# Side-chain chemistry of a minibinder against an SMI1/KNR4 family protein

The site on this SMI1/KNR4 family protein from Xanthocytophaga mixes aromatic and aliphatic side chains with many charged ones, mostly acidic. A binder must cover the greasy patches without stranding the charges beside them. All structures and binding outcomes here are computed, and none has been measured.

Target sequence: MEFISYPDLCVLLHETFPRYPLDRLNRYDITPATFEKIAELYNLPLPYKELPELLAFEEDTEKLYTKLFGETSVKDGKLIIITDEFIKEKKFAVMGSSYLHTFIHDYYSETYGMSLFQPLDVVFWYVDQKLLLLVHHEGYYAWLSYNWCKRNIR

Starting binder: DEDEYEKAFYRKLIRRLIRFFARLFKKLFKKSGSDSDSRKQIKKFFRKFIKLLRQFDKYVNNPDSDVEDFEEQYDKFMDLYKLVKRELKRLKR

Folding the sequences together gives this model.
């Protein structure tokens, strides 16, 4: 597991989605709302689903993990995790996607004393799969695929 | 204006935590209606939350408030969140 800086993440995002301005990414605002705007700019489907368990006070991390990730087959590859705590620290975790379960249950809980899934936003960026999971603080989630615009990104 | 973007970031996060606490306490007061010891503990947490709300409002209305004021306020709300989550787990069993 490694970390990338805030500026480096912004450059990587802008290289991936050049229609979204780099200077807006630099404003402490890389959230599900940011990717909603990106999806609109690229005419990408963003089918949000409700997940009331995200708002539950008796949060069950394993149950949430299963509900969020058990529906999608995600292959090994580079995963970047974007949380509001990481925005605060101006560094973002980068890992092989197979480490995600250990990261959520062990590293994140120990380091921050809280669940990755509550009470704020988190984005999971599967760089090699051209896929993002957006987990919204109001209890929604959506998978955003941008594979369709790979040839037309410009 | 870098400081203004960073202040806005912390204000946004604090407001999201306030919404989370509002939902939490509404539910906790409903659940604890007949148990006076649980209700006393929930009232204690609620008073801490109200104190933090008053301090946050003071910072929002003070044009001299800086990034460090809002960062400190965010940290206090997060400390309360972690405290309440831990104590809720203990009270269940």
């Amino acid at each position: 597991m490694e970390f990338i800086s805030y500026p480096d993440l912004c450059v990587l995002l802008h290289e991936t989605f050049p229609r979204y301005p780099l200077d807006r990414l630099n404003r402490y605002d890389i959230t599900p709302a940011t990717f909603e705007k990106i999806a609109e700019l690229y005419n990408l489907p963003l089918p949000y689903k409700e997940l009331p368990e995200l708002l539950a006070f008796e949060e069950d991390t394993e149950k949430l993990y299963t509900k969020l990730f058990g529906e999608t087959s995600v292959k090994d590859g580079k995963l970047i995790i974007i949380t509001d705590e990481f925005i605060k620290e101006k560094k973002f975790a980068v890992m092989g996607s197979s480490y995600l379960h250990t990261f959520i249950h062990d590293y994140y809980s120990e380091t921050y004393g809280m669940s990755l899934f509550q009470p704020l936003d988190v984005v999971f960026w599967y760089v090699d799969q051209k896929l993002l999971l957006l987990v919204h603080h109001e209890g929604y989630y959506a998978w955003l695929s941008y594979n369709w615009c790979k040839r037309n990104i410009r | 204006d870098e400081d203004e973007y960073e202040k806005a970031f912390y204000r946004k996060l604090i407001r999201r935590l306030i919404r989370f606490f509002a939902r939490l306490f509404k539910k906790l007061f409903k659940k604890s209606g007949s148990d006076s010891d649980s209700r006393k503990q929930i009232k204690k947490f609620f008073r801490k939350f109200i104190k933090l709300l008053r301090q946050f409002d003071k910072y929002v209305n003070n044009p001299d408030s800086d990034v460090e004021d809002f960062e400190e306020q965010y940290d206090k709300f997060m400390d309360l969140y972690k405290l309440v989550k831990r104590e809720l787990k203990r009270l269940k069993r």

The 93-residue binder meets the target with helices 1 and 3. Each mutant is built on the running best and compared with it. Substitutions always refer to the binder.

## K12R+M78K+K92R

K12R+M78K+K92R comes out about level with the starting design in the prediction. On helix 1, R12 keeps the salt bridge to target D29 and adds a hydrogen bond to the backbone of target Y28. On helix 3, K78 still lies against target M114 and pairs with target E85, but R92 loses the lysine's hold on target E58. These changes may offset one another, and none is kept.

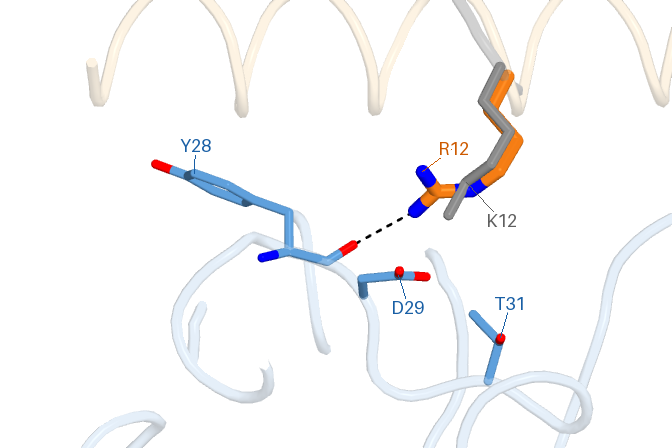
K12R beside target Y28, D29 and T31, with the old side chain gray, the new one orange and target residues blue. Only one of the repeated predictions is pictured each time, with dashes for its possible hydrogen bonds; a bond that most other predictions lack is treated as absent in the text.

## Y5K+L13D+R23Y

Y5K+L13D+R23Y brings a large predicted loss, and the mutant cannot be placed reliably on the target. The original Y5 rests on target R27 and Y28, L13 on target D84 and L120, and R23 pairs with target E138. An aspartate at 13 would put a negative charge beside another acid and a leucine, which is one plausible cause.

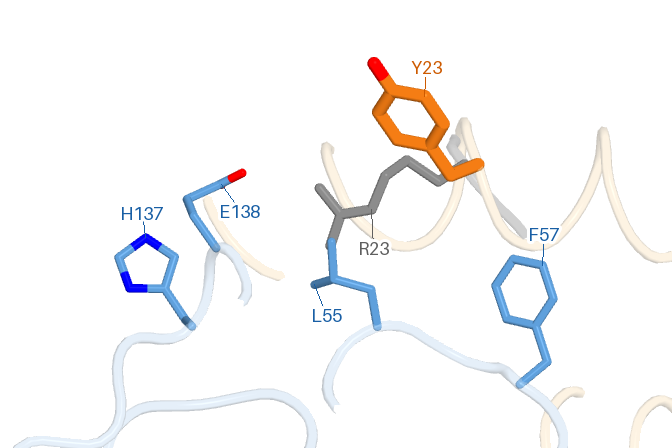
R23Y laid onto the earlier design's pose, near target L55, F57, H137 and E138.

## R16L+L17M+L88M

R16L+L17M+L88M leaves the prediction essentially unchanged. L16 gives up the arginine's salt bridges to target D84 and D121 but still packs against target L120 and H137. M17 takes over the contact with target P119, while position 88 has no steady partner either way. The salt bridges at 16 therefore seem dispensable. The starting design remains the running best.

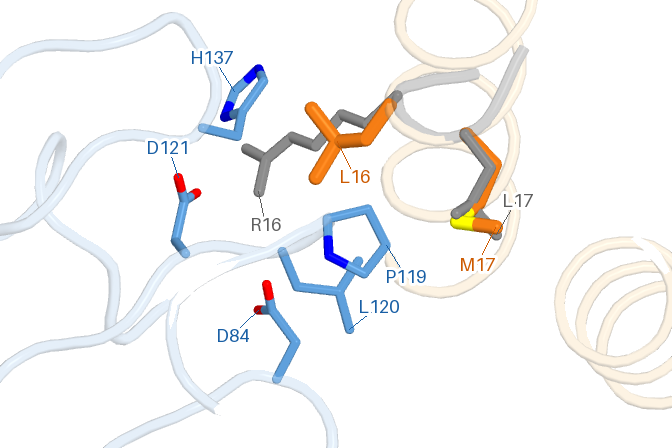
R16L and L17M with target D84, P119, L120, D121 and H137.

## L13F+M78I+K82Y

With L13F+M78I+K82Y, the binder falls far behind in the prediction and has no dependable pose. The substitutions replace L13 against target D84 and L120, M78 against target M114, and K82, which hydrogen-bonds to the backbone of target Y112. Two added rings and a branched side chain may crowd the interface, though their effects cannot be separated.

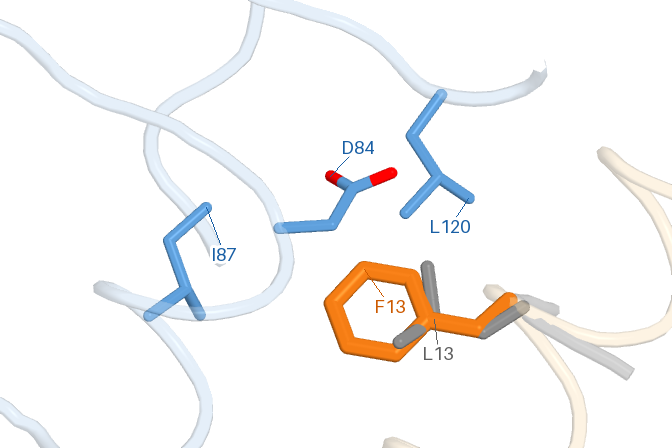
L13F with target D84, I87 and L120.

## R16I+K27H+Y81W

R16I+K27H+Y81W gives a predicted loss, and the binder adopts a different pose. Neither I16 nor W81 has a steady partner, whereas Y81 lies on target Q118 and P119. Position 27 leaves target F57 and only grazes target K88. The larger ring at 81 might not fit the original arrangement, but the contacts do not show what drives the move.

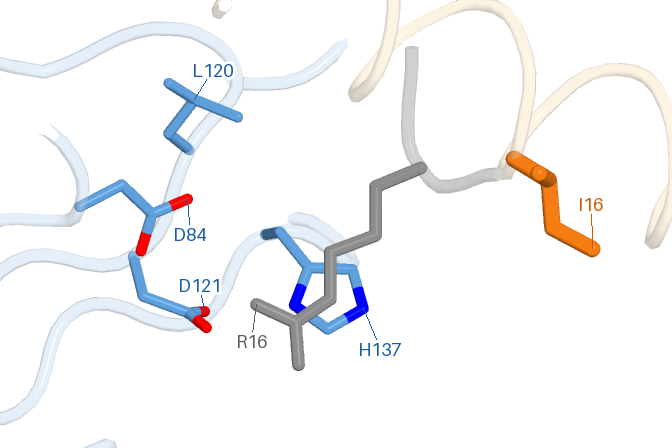
R16I with target D84, L120, D121 and H137.

## L17A+R23L+Y81H

A large predicted loss follows L17A+R23L+Y81H. The pose shifts, and both 17 and 81 leave target P119 for target F57, which A17 only brushes. L23 cannot replace the salt bridge to target E138, and binder Y5 loses its hydrogen bond to target R27. Shrinking both side chains that cover the proline may loosen the whole interface.

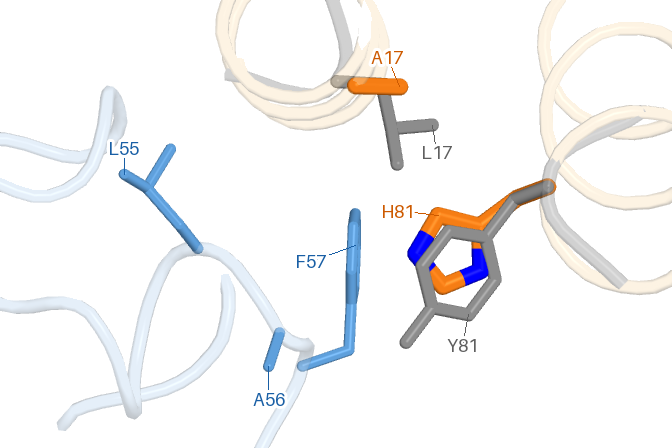
Y81H and L17A near target L55, A56 and F57, with the old binder laid onto the new pose.

## F20K+K27H+K92R

F20K+K27H+K92R comes out ahead in the prediction and becomes the running best. K20 gives up the phenylalanine's contact with target F57, stays on target P119 and hydrogen-bonds to the backbone of target H137. Lysine can offer both a hydrocarbon stem and a polar tip, which may suit this border.

H27 and now binder R23 cover target F57, while R92 touches target E58 without the former salt bridge. K27H and K92R have each appeared without a gain, so F20K is a candidate explanation, although it is not isolated.

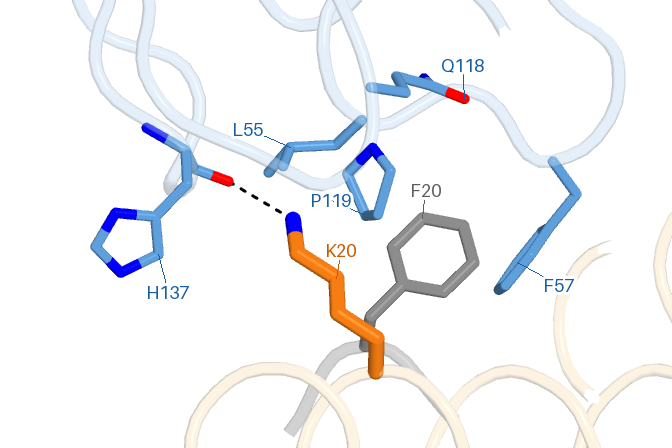
F20K with target L55, F57, Q118, P119 and H137.

## R16L+D75N+R92K

The prediction barely moves for R16L+D75N+R92K, so the running best stands. L16 trades a salt bridge with target D121 for packing across target P119, L120 and H137. On helix 3, N75 loses the charge pair with target K88, while K92 restores one with target E58. A nonpolar residue again appears acceptable at 16.

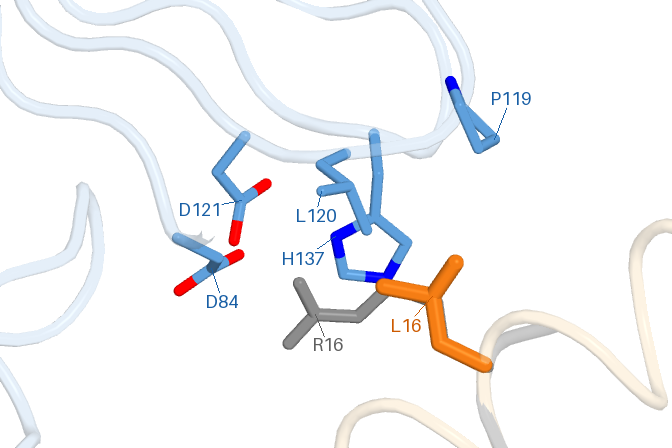
R16L with target D84, P119, L120, D121 and H137.

## E6L+F9M+R19Y

E6L+F9M+R19Y comes out behind in the prediction. L6 still touches target Y28 but cannot keep the glutamate's hydrogen bond to it or the salt bridge to target K90. F9 spans target Y28, D84, I87 and K88, whereas M9 reaches only Y28. Y19 settles against target E138, which loses its salt bridge with binder R23. Thinner coverage around target Y28 probably contributes to the loss.

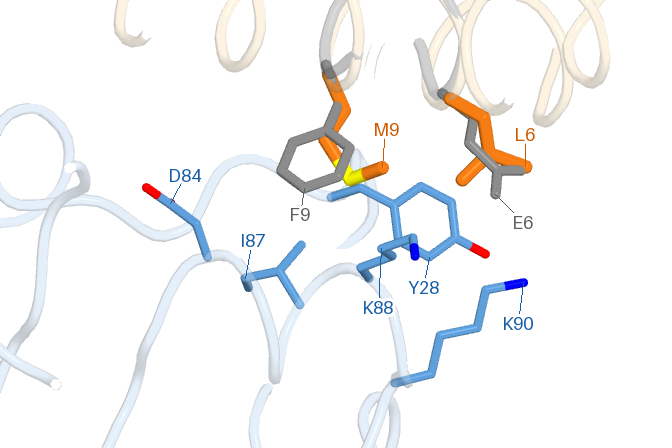
F9M and E6L with target Y28, D84, I87, K88 and K90.

## L24V+Y81H+K85Y

For L24V+Y81H+K85Y, the result is a predicted loss. V24 and H81 retain their partners, target F57 and P119, with smaller side chains. Y85 makes only glancing contact and drops the lysine's hydrogen bonds to target Q118 and the F57 backbone. Binder K20 also loses its bond to target H137. A rigid ring at 85 may fit poorly beside this target loop.

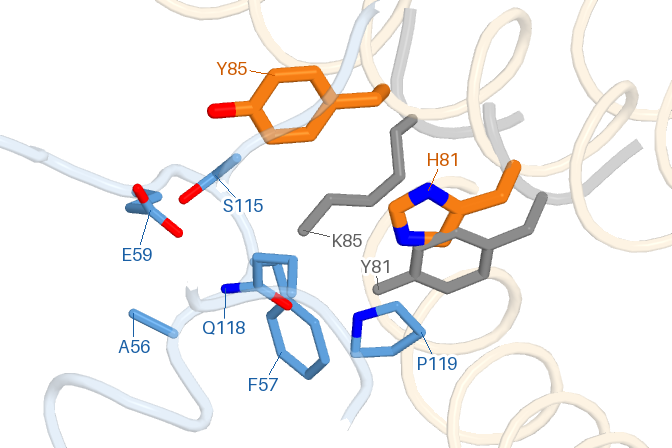
K85Y and Y81H with target A56, F57, E59, S115, Q118 and P119.

## F9V+L24S+M78Y

F9V+L24S+M78Y lands far behind in the prediction, with no reliable placement. Valine removes the ring that bridges target Y28 and I87, and serine removes the hydrophobic side chain against target F57. Tyrosine adds rigid bulk where flexible M78 fits among target M114, P119 and L120. Any of these could disrupt packing.

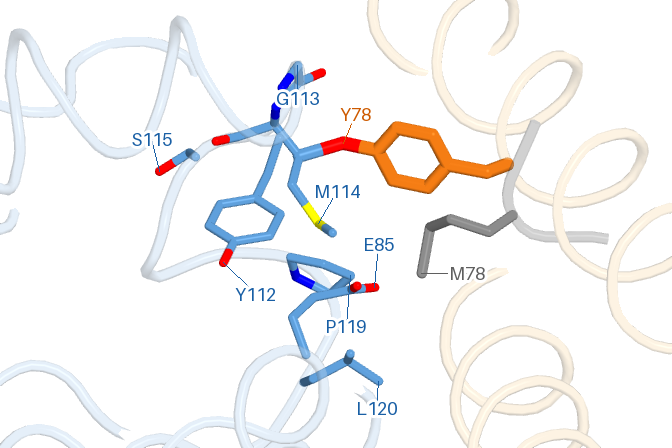
M78Y with target E85, Y112, G113, M114, S115, P119 and L120.

## R16I+K82I+K85M

R16I+K82I+K85M yields a predicted gain and is carried forward as the running best. I16 packs on target L120 and H137, I82 on target M114, and M85 on target F57. They give up a salt bridge to target D121 and hydrogen bonds to target Q118 and the Y112 and F57 backbones. Elsewhere, binder K20 reaches target F57, and binder R92 bonds to the backbone of target A56.

Nonpolar packing may be worth more here than polar bonds that compete with water. R16I also occurs in an earlier losing mutant, so its companions or background evidently matter.

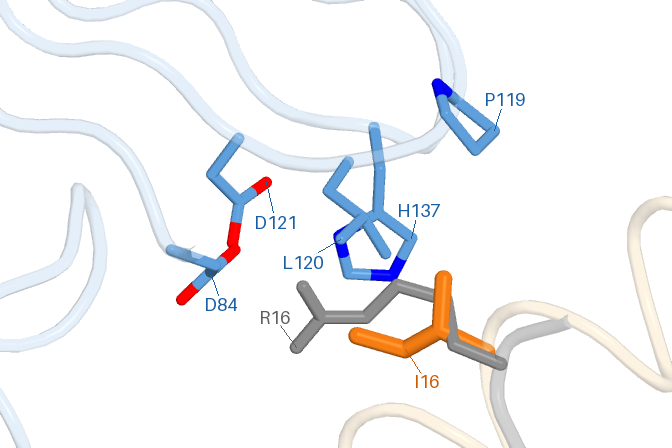
R16I with target D84, P119, L120, D121 and H137.

## E6Q+L13A+I82D

The predicted loss for E6Q+L13A+I82D is large, and no trustworthy pose emerges. Q6 lacks the charge that pairs with target K90, A13 removes most of the side chain resting on target L120, and D82 would set a carboxylate against target M114. Position 13 now appears in heavy losses as an acidic, a larger and a smaller residue, suggesting a close fit for leucine.

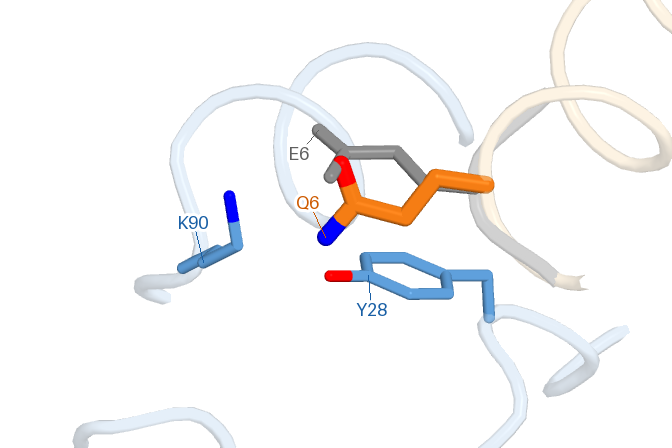
E6Q laid onto the earlier design's pose, near target Y28 and K90.

## I16V+K20L+I82V

I16V+K20L+I82V roughly ties with the running best in the prediction and is not kept. V16 retains target L120 and H137, while V82 only skims target M114. L20 covers target F57 and P119 without the hydrogen bond to H137, and binder R19 and R23 lose their salt bridges to target E138. The contacts do not explain why these losses cost so little, but the lysine's bond appears nonessential.

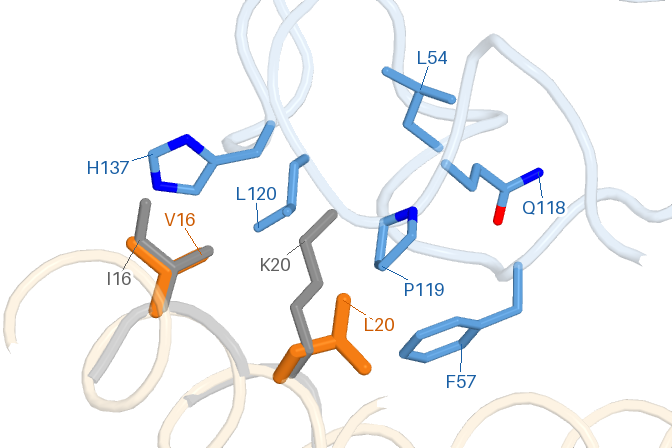
K20L and I16V with target L54, F57, Q118, P119, L120 and H137.

## Y5L+E71I+L88A

Y5L+E71I+L88A trails the running best in the prediction. L5 loses the tyrosine's hydrogen bond to target R27 and scarcely meets target Y28. I71 abandons the salt bridge to target K88, and A88 hardly reaches target F57, against which the leucine packs. Contact thins in three separate places, and each may contribute.

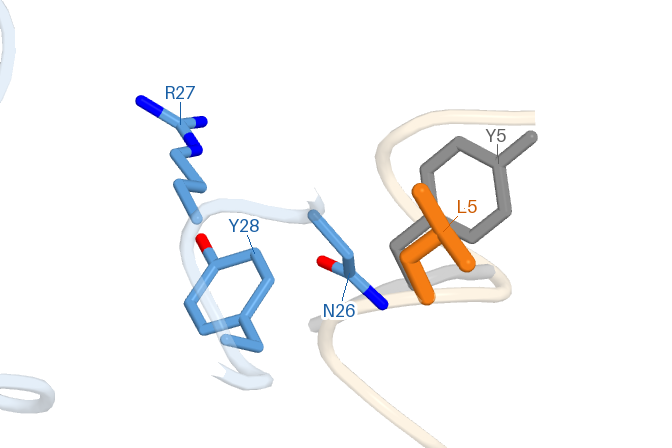
Y5L with target N26, R27 and Y28.

## What the predictions favor

The best design overall is R16I+F20K+K27H+K82I+K85M+K92R, which comes out ahead of the start and has a confidently predicted interface.

Final binder: DEDEYEKAFYRKLIRILIRKFARLFKHLFKKSGSDSDSRKQIKKFFRKFIKLLRQFDKYVNNPDSDVEDFEEQYDKFMDLYILVMRELKRLRR

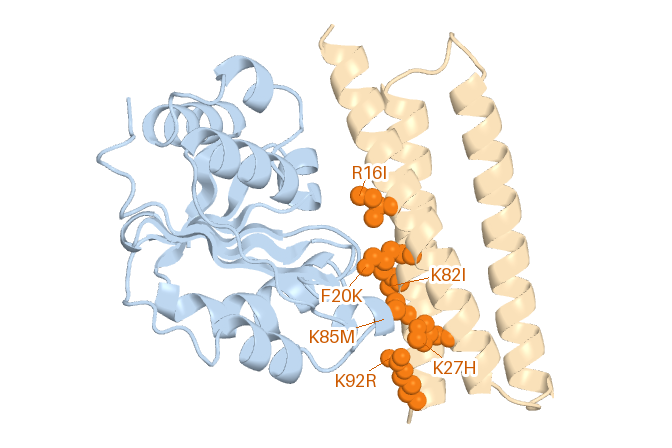
The final complex, with the target pale blue, the binder pale orange and side chains that differ from the start as orange spheres.

Because substitutions come in groups, preferences at single positions are inferences. On helix 1, the predictions favor aromatic Y5 and F9 around target Y28, leucine at 13 against target L120, and hydrophobic bulk at 17 and 24 over target P119 and F57. Position 16 accepts arginine or an aliphatic residue, and position 20 accepts lysine or leucine.

On helix 3, they favor Y81 over target P119, a flexible chain at 78 and an aliphatic residue at 82 against target M114, and methionine at 85 against target F57. Complementary charges border this packing: binder E6 and E71 meet target K90 and K88, while binder K12 and R23 meet target D29 and E138.

The changes to avoid are acids at 13 or 82, new aromatic rings at 13, 78, 82 or 85, replacement of the rings at 5, 9 or 81, and truncation of the hydrophobic side chains at 13, 17 or 24.